The target is MobA from Eubacteriales, a protein of molybdopterin-guanine dinucleotide biosynthesis. The site spans a helical face, the strands beside it and a pocket edged by loops, and the binder is a 64-residue minibinder with two helices and a tail. All structures and binding outcomes here are computer predictions, not measurements.

Target sequence: MEEQQQLYAILLMAGNSVRFGKNKLTHLVDNKRMYQYALELILNCSKLFSDIIVVTQYDEIEKSATENNVKVMRNFHSERGIASSIHLGIEAIPEKKDQAYLFLVGDQPWLTEATVRGLVDGWKWSGKGIGCVTFQGQLGNPVIFSWKYRKELMGLSGDRGGKKVLRSHKEDVYYYEVIQQKELEDIDYR

Starting binder sequence: MTEAERREREREALAPILIRLVELMREAKEAGDDPRFQRLKAAFLYYQREMREAFTPKDDDRVL

Predicted structure:
């Protein structure tokens, strides 16, 4: 593992979920927009990252990210599946070997700074090409992919996400097991 | 005790060890204590291998 691998945070916030007539990510969770938990978490950890990219279709999320000097990639066709958002996030980063990508979703409000820092540090020191948060056999987000997986990620299509790449390379995965399941939980208002 | 229960208990025991090792490695690196960092890293890599061997991924996980 090279001394100065460049890690980029890519926040995937372009999903089409709608609850109560508006985007799920703009709903309040304890008086704060759901997407803001992930955005603020990554901003608080910004020293871990060479840059932060938000992928979204929503004006509110773009405005909030821009106000925090975060790069935004607009995905006007998120109905094409998660792969399109992964591609846009990676395309925002100048192509350079020794880069890596941390993917995060906007609907895990209970994810902690300690977990993000622990995942990143443990992954760096593990010598593995993939890092993943886990709880009792359940894989979750965030997930880290090193440069060697860029072509596979860019080859994804439809609703095939990084899970496909991870399952093909289980021997190259660093597992960061968390103590509390809630860190992996997404919120789905029904 | 079933094999699945034994693996789950093993993962439960390994998780706090690995979390603490990462914290100690960070402290050693910030202190510039490379000999300690390398000793901790050796232990970290050993327990990470044990974690991977105890891991049984589920098909309906939440990774994107």

The binder's helices lie across the target's Gly122, Trp125, Tyr174 and Tyr176. Its tail passes the target's loop around Gly137 and ends in the pocket near Phe103. Each mutant is made from the current lead and compared with it, beginning with this starting design.

What does Leu45Val do in the binder's second helix? Predicted binding stays about the same, so the lead is unchanged. Leu45 rests against the target's Ser126, which the shorter valine no longer reliably reaches. That contact appears to contribute little.

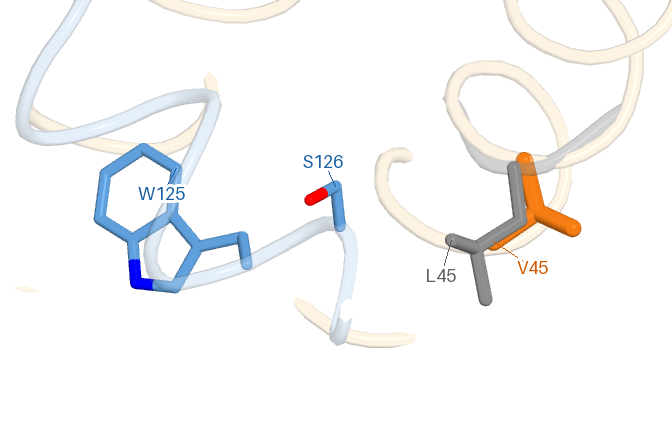
Leu45Val beside the target's Trp125 and Ser126, with the old side chain gray, the new one orange and target residues blue. Dashes in these pictures mark polar contacts in a single prediction; some don't hold up in repeat predictions, and the text doesn't count them.

How does Gln48Met/Leu64Tyr fare? This mutant is predicted to bind far worse, with no dependable placement on the target, and is dropped. Gln48 lay against the target's Tyr174, while the terminal Leu64 sat among the target's Leu12, Ile86, Phe103 and Val143. A bulky, hydroxyl-bearing ring may not suit that greasy pocket, but either edit could be responsible.

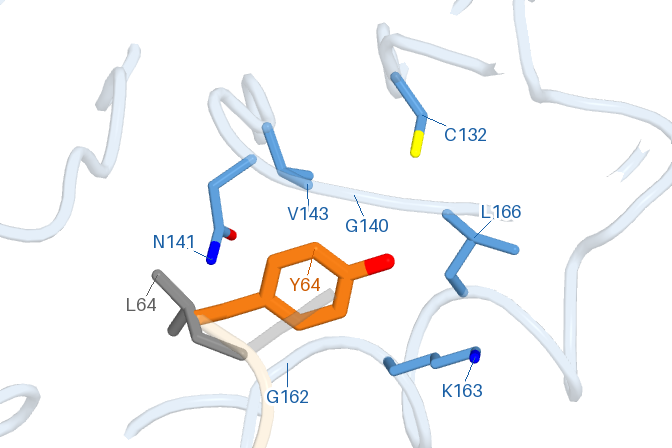
Leu64Tyr near the target's Asn141, Val143, Gly162 and Lys163.

What happens with Phe55Asp, near the start of the tail? It is predicted to bind far worse and is discarded. The phenyl ring lay against the target's Thr134, Gly137, Leu139 and Tyr175, whereas aspartate only grazes Tyr175. A short, charged side chain probably cannot cover this largely nonpolar patch. Farther along, binder Val63 also loses its backbone hydrogen bond to the target's Leu139.

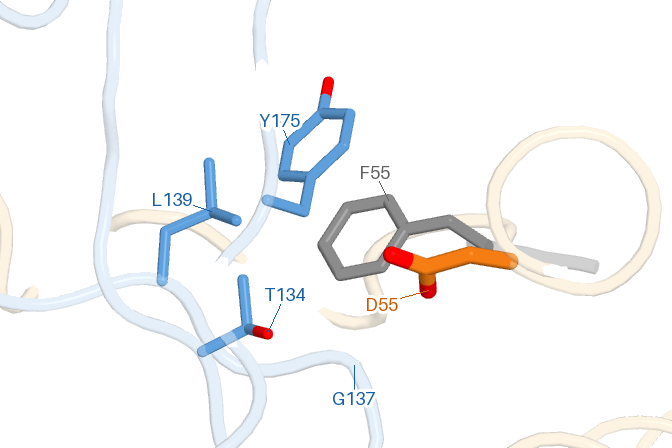
Phe55Asp with the target's Thr134, Gly137, Leu139 and Tyr175.

What comes of Glu12Ala/Val22Arg in the first helix? The pair is predicted to bind worse, so the lead stands. Alanine gives up Glu12's hydrogen bond to the target's Gln136. Val22 only skimmed the target, while arginine reaches its Trp125 and hydrogen-bonds to Tyr174 and Tyr176. Confining a charge among those rings may cost more than the bonds repay, though the two edits cannot be separated here.

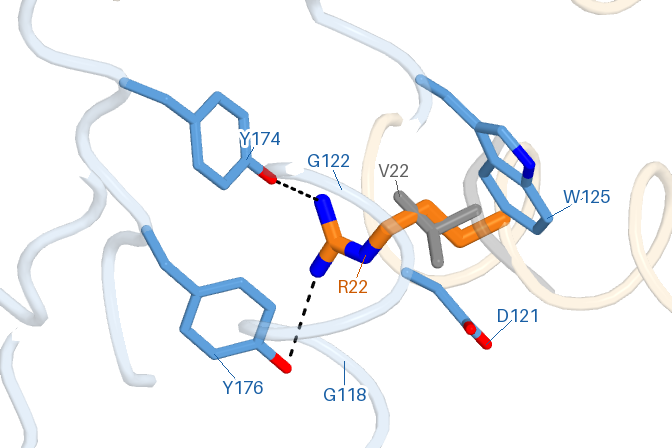
Val22Arg among the target's Gly118, Gly122, Trp125, Tyr174 and Tyr176.

What is the effect of Phe37Ile in the second helix? The mutant is predicted to bind far worse and is set aside. Phe37 meets the target's Trp125, but isoleucine makes no lasting contact. The binder shifts, and its first helix trades contacts with the target's Gln136 and Tyr176 for new ones elsewhere. The pairing of aromatic rings may help hold the whole binder in position.

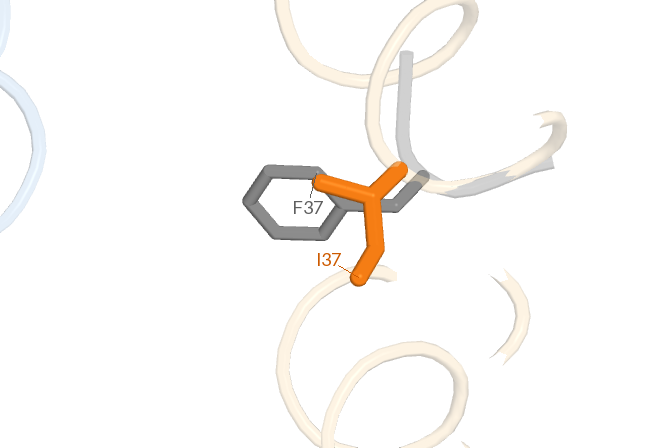
Phe37Ile with the old binder laid onto the new pose, where no target residue is near enough to draw.

How does Val22Gln compare with the lead? It is predicted to bind worse and is not kept. Unlike the short valine, glutamine leans on the target's Trp125 and Tyr176 and hydrogen-bonds to Tyr174 and the Gly118 backbone. As with arginine, added polar contacts bring no gain, which suggests that shielding a polar group from water here is costly.

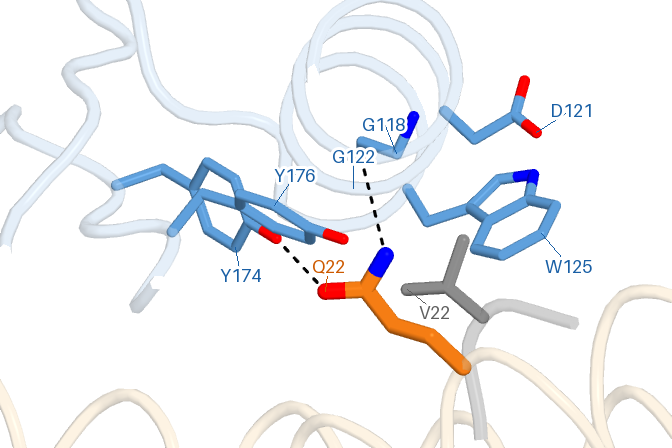
Val22Gln with the target's Gly118, Trp125, Tyr174 and Tyr176.

What does Met25Phe do in the first helix? Predicted binding is far worse, no reliable complex emerges, and methionine stays. Met25 lies against the target's Trp125. Its flexible chain can presumably mould itself to the indole, whereas a rigid phenyl ring may crowd either the tryptophan or the binder's own helices.

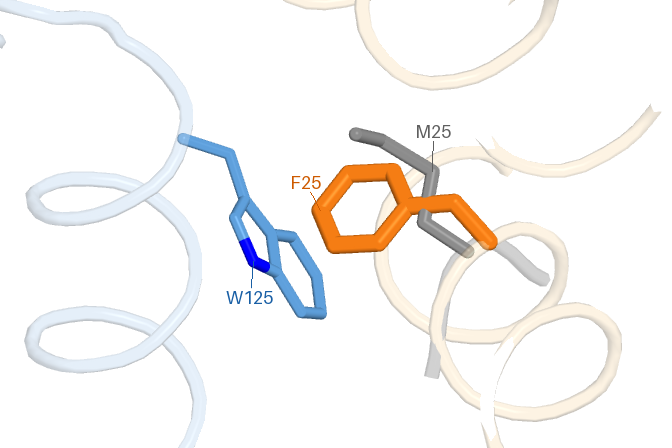
Met25Phe laid onto the earlier design's pose, beside the target's Trp125.

What about Phe44Ile/Val63Glu? This mutant is predicted to bind far worse, without a trustworthy pose, and is dropped. Phe44 in the second helix covered the target's Gly122, Trp125, Ser126 and Tyr174, and Val63 in the tail nestled against its Leu139, Gly140, Val143 and Lys163. One edit removes a broad ring and the other puts a charge in a mostly nonpolar spot, and this result alone cannot apportion the loss.

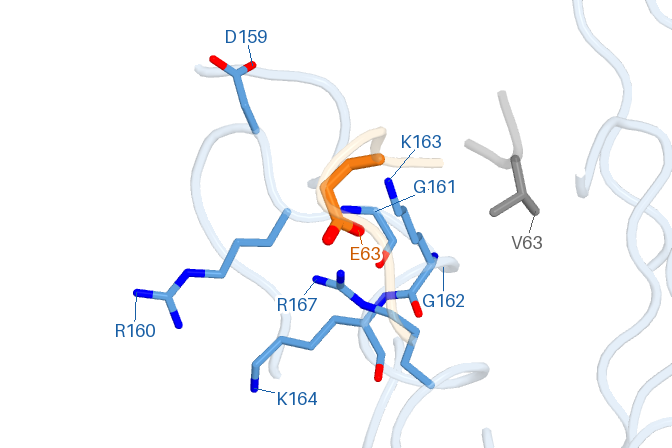
Val63Glu laid onto the earlier design's pose, near the target's Gly162, Lys163, Lys164 and Arg167.

What follows from Val22Ile? It is predicted to bind better and becomes the current lead. One extra carbon turns valine's glancing touch into close contact with the target's Gly122, Trp125 and Tyr176. Glycine leaves a hollow in the target's helix, flanked by aromatic rings, and isoleucine seems to fill it without the penalty of burying arginine's charge or glutamine's amide.

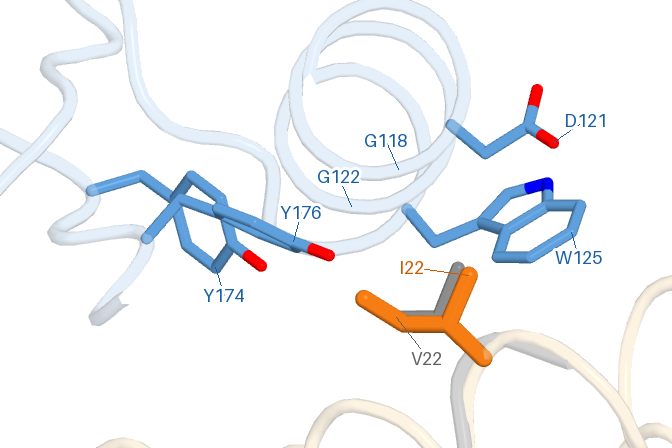
Val22Ile among the target's Gly122, Trp125, Tyr174 and Tyr176.

How does Lys41Asp in the second helix fare? It is predicted to bind far worse, with no convincing placement, so lysine is retained. Lys41 only brushes the target's Trp125, and so slight a contact does not explain the result. Reversing the charge or inserting a poor helix former might unsettle the binder itself.

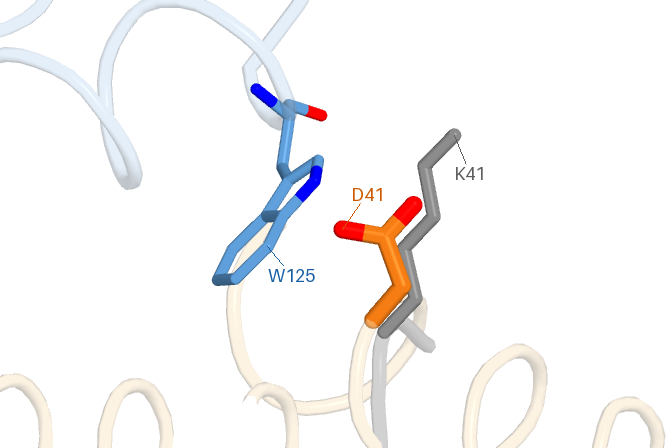
Lys41Asp laid onto the earlier design's pose, next to the target's Trp125.

What is the result of Phe55Gly? The prediction is for far worse binding, and the edit is rejected. With no side chain, the position loses its hold on the target's Thr134, Gly137, Leu139 and Tyr175. Binder Pro57 moves against Thr134 and Gly137 but apparently cannot compensate. Since glycine carries no charge, loss of nonpolar bulk is a likely cause it shares with aspartate.

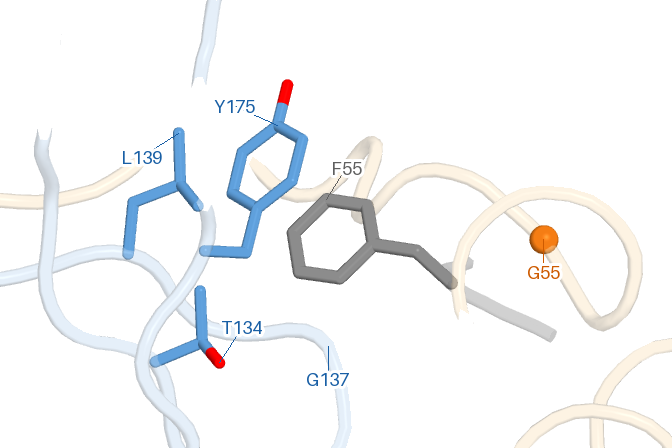
Phe55Gly with the target's Thr134, Gly137, Leu139 and Tyr175.

What does Pro16Val/Phe44Ile do? It is predicted to bind about as well as the current lead, which stays. Valine in the first helix has a weaker touch on the target's Ile179 than proline had, and Ile44 just grazes Ser126 and Tyr174. The ring at binder position 44 is therefore dispensable in this setting. That casts suspicion on Val63Glu in the earlier pair, although Ile22 or Val16 could be compensating here.

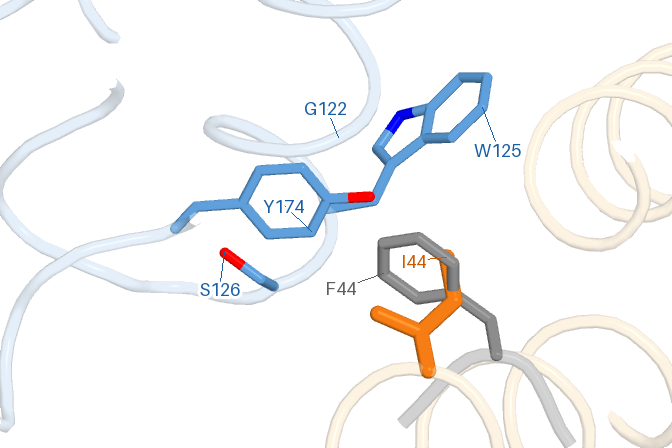
Phe44Ile beside the target's Gly122, Trp125, Ser126 and Tyr174.

What happens with Glu12Ser/Ala15Gly? This mutant is predicted to bind worse and goes no further. Serine grazes the target's Gln136, much as Glu12 does in the current lead, while glycine loses most of Ala15's contact with the target's Glu177. Both substitutions also tend to weaken a helix, which could explain why binder Glu8 and Pro16 lose contacts nearby. Neither edit is tested alone.

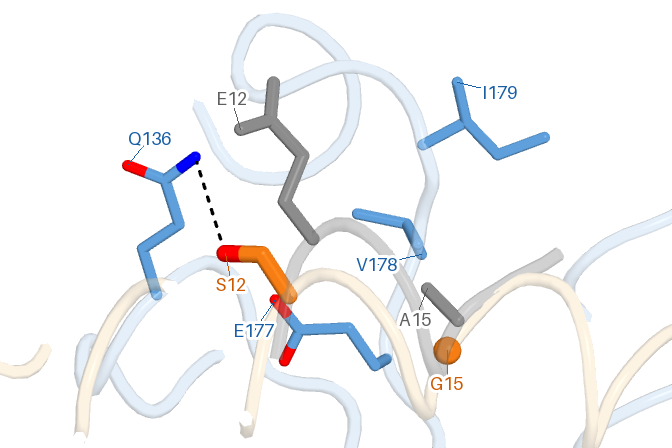
Glu12Ser/Ala15Gly near the target's Gln136, Glu177 and Ile179.

How does Asp61Glu in the tail compare? Predicted binding is essentially unchanged, and aspartate stays. In the current lead, Asp61 touches the target's Leu139 and forms a salt bridge with Arg167. Glutamate instead hydrogen-bonds through its backbone to the target's Lys163, while binder Asp60 takes over the Leu139 contact and the salt bridge. This acidic stretch seems able to swap roles among neighbours.

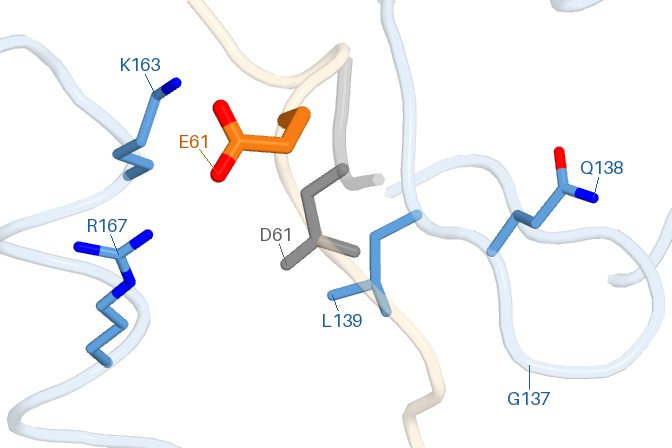
Asp61Glu near the target's Leu139, Lys163 and Arg167.

What comes of Glu8Lys/Phe55Gln? The pair is predicted to bind far worse and is discarded. Lysine in the first helix loses Glu8's hydrogen bond to the target's Gln136. Glutamine leaves the patch by the target's Thr134 and Tyr175 and hydrogen-bonds to Glu177 and the backbone of Gln136 and Gly137. Either edit may contribute, but the result fits a need for nonpolar cover at binder position 55.

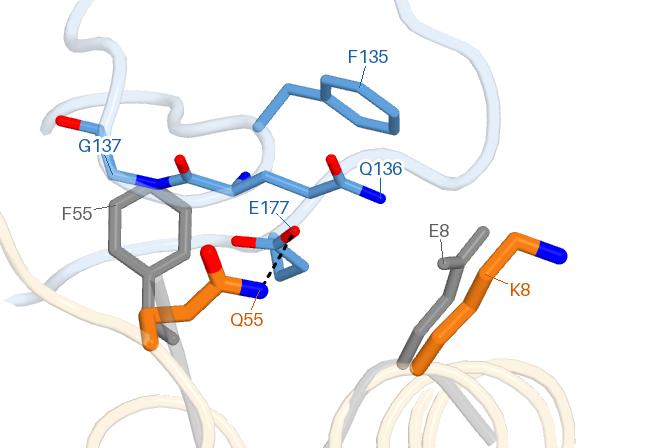
Glu8Lys/Phe55Gln near the target's Gln136, Gly137 and Glu177, with the old binder laid onto the new pose.

What is the effect of Glu10Ala/Phe55Met? This mutant is predicted to bind better and becomes the current lead. Methionine keeps phenylalanine's contacts with the target's Thr134, Gly137 and Tyr175, though not Leu139, so an aromatic ring is not required. Binder position 10 makes no persistent contact before or after, but alanine may steady the first helix, where Arg11 now meets the target's Gly137 and Glu177. The gain cannot be assigned to either edit alone.

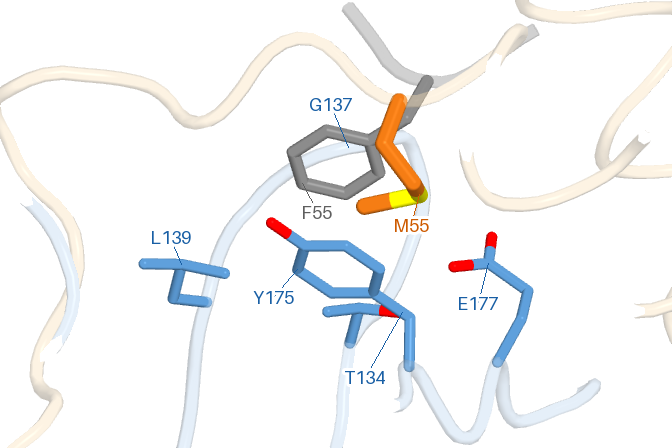
Phe55Met with the target's Thr134, Gly137, Tyr175 and Glu177.

How does Phe37Leu fare? It is predicted to bind far worse, with no credible pose, so phenylalanine remains. The edit removes the ring that meets the target's Trp125. Leucine, like isoleucine, is hydrophobic, so the flat shape or reach of the ring probably matters more than greasiness alone.

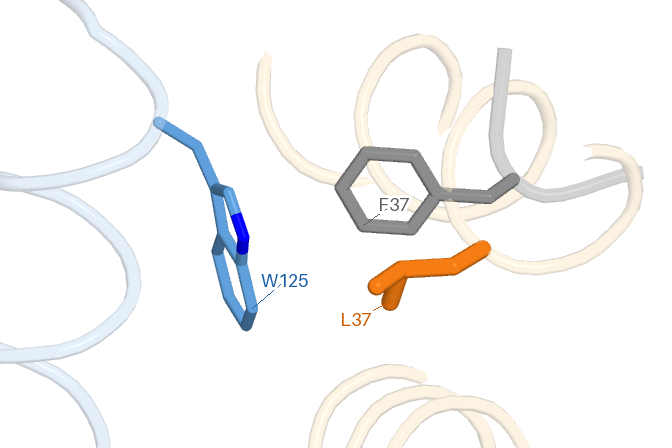
Phe37Leu beside the target's Trp125.

The best design overall carries Glu10Ala/Val22Ile/Phe55Met. It is predicted to bind far better than the starting design, and its interface is modelled with confidence.

Final binder sequence: MTEAERRERAREALAPILIRLIELMREAKEAGDDPRFQRLKAAFLYYQREMREAMTPKDDDRVL

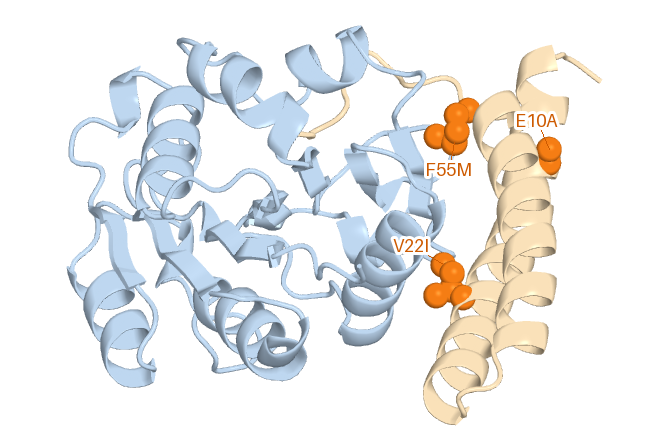
The final complex, with the target pale blue, the binder pale orange and the side chains that differ from the start as orange spheres.

The predictions favor well-fitted nonpolar side chains in two places. Around the target's Trp125, they favor phenylalanine at binder position 37, flexible methionine at 25 and isoleucine at 22, filling the hollow by the target's Gly122 and Tyr176. Over the target's Thr134, Gly137 and Tyr175, they favor a sizeable nonpolar residue at binder position 55, methionine or phenylalanine. Binder Lys41 is also worth keeping, for reasons its contacts leave unclear. Ala15, Val63 and Leu64 in the binder are sensible to retain, though the evidence comes only from paired edits. Binder positions 45 and 61 accept conservative changes, and 16 and 44 did so together.

The changes to avoid in the binder are polar groups at 22, small or polar residues at 55, branched aliphatic replacements for the ring at 37, phenylalanine at 25 and aspartate at 41. At positions 22 and 55, the predictions favor nonpolar fit over extra hydrogen bonds.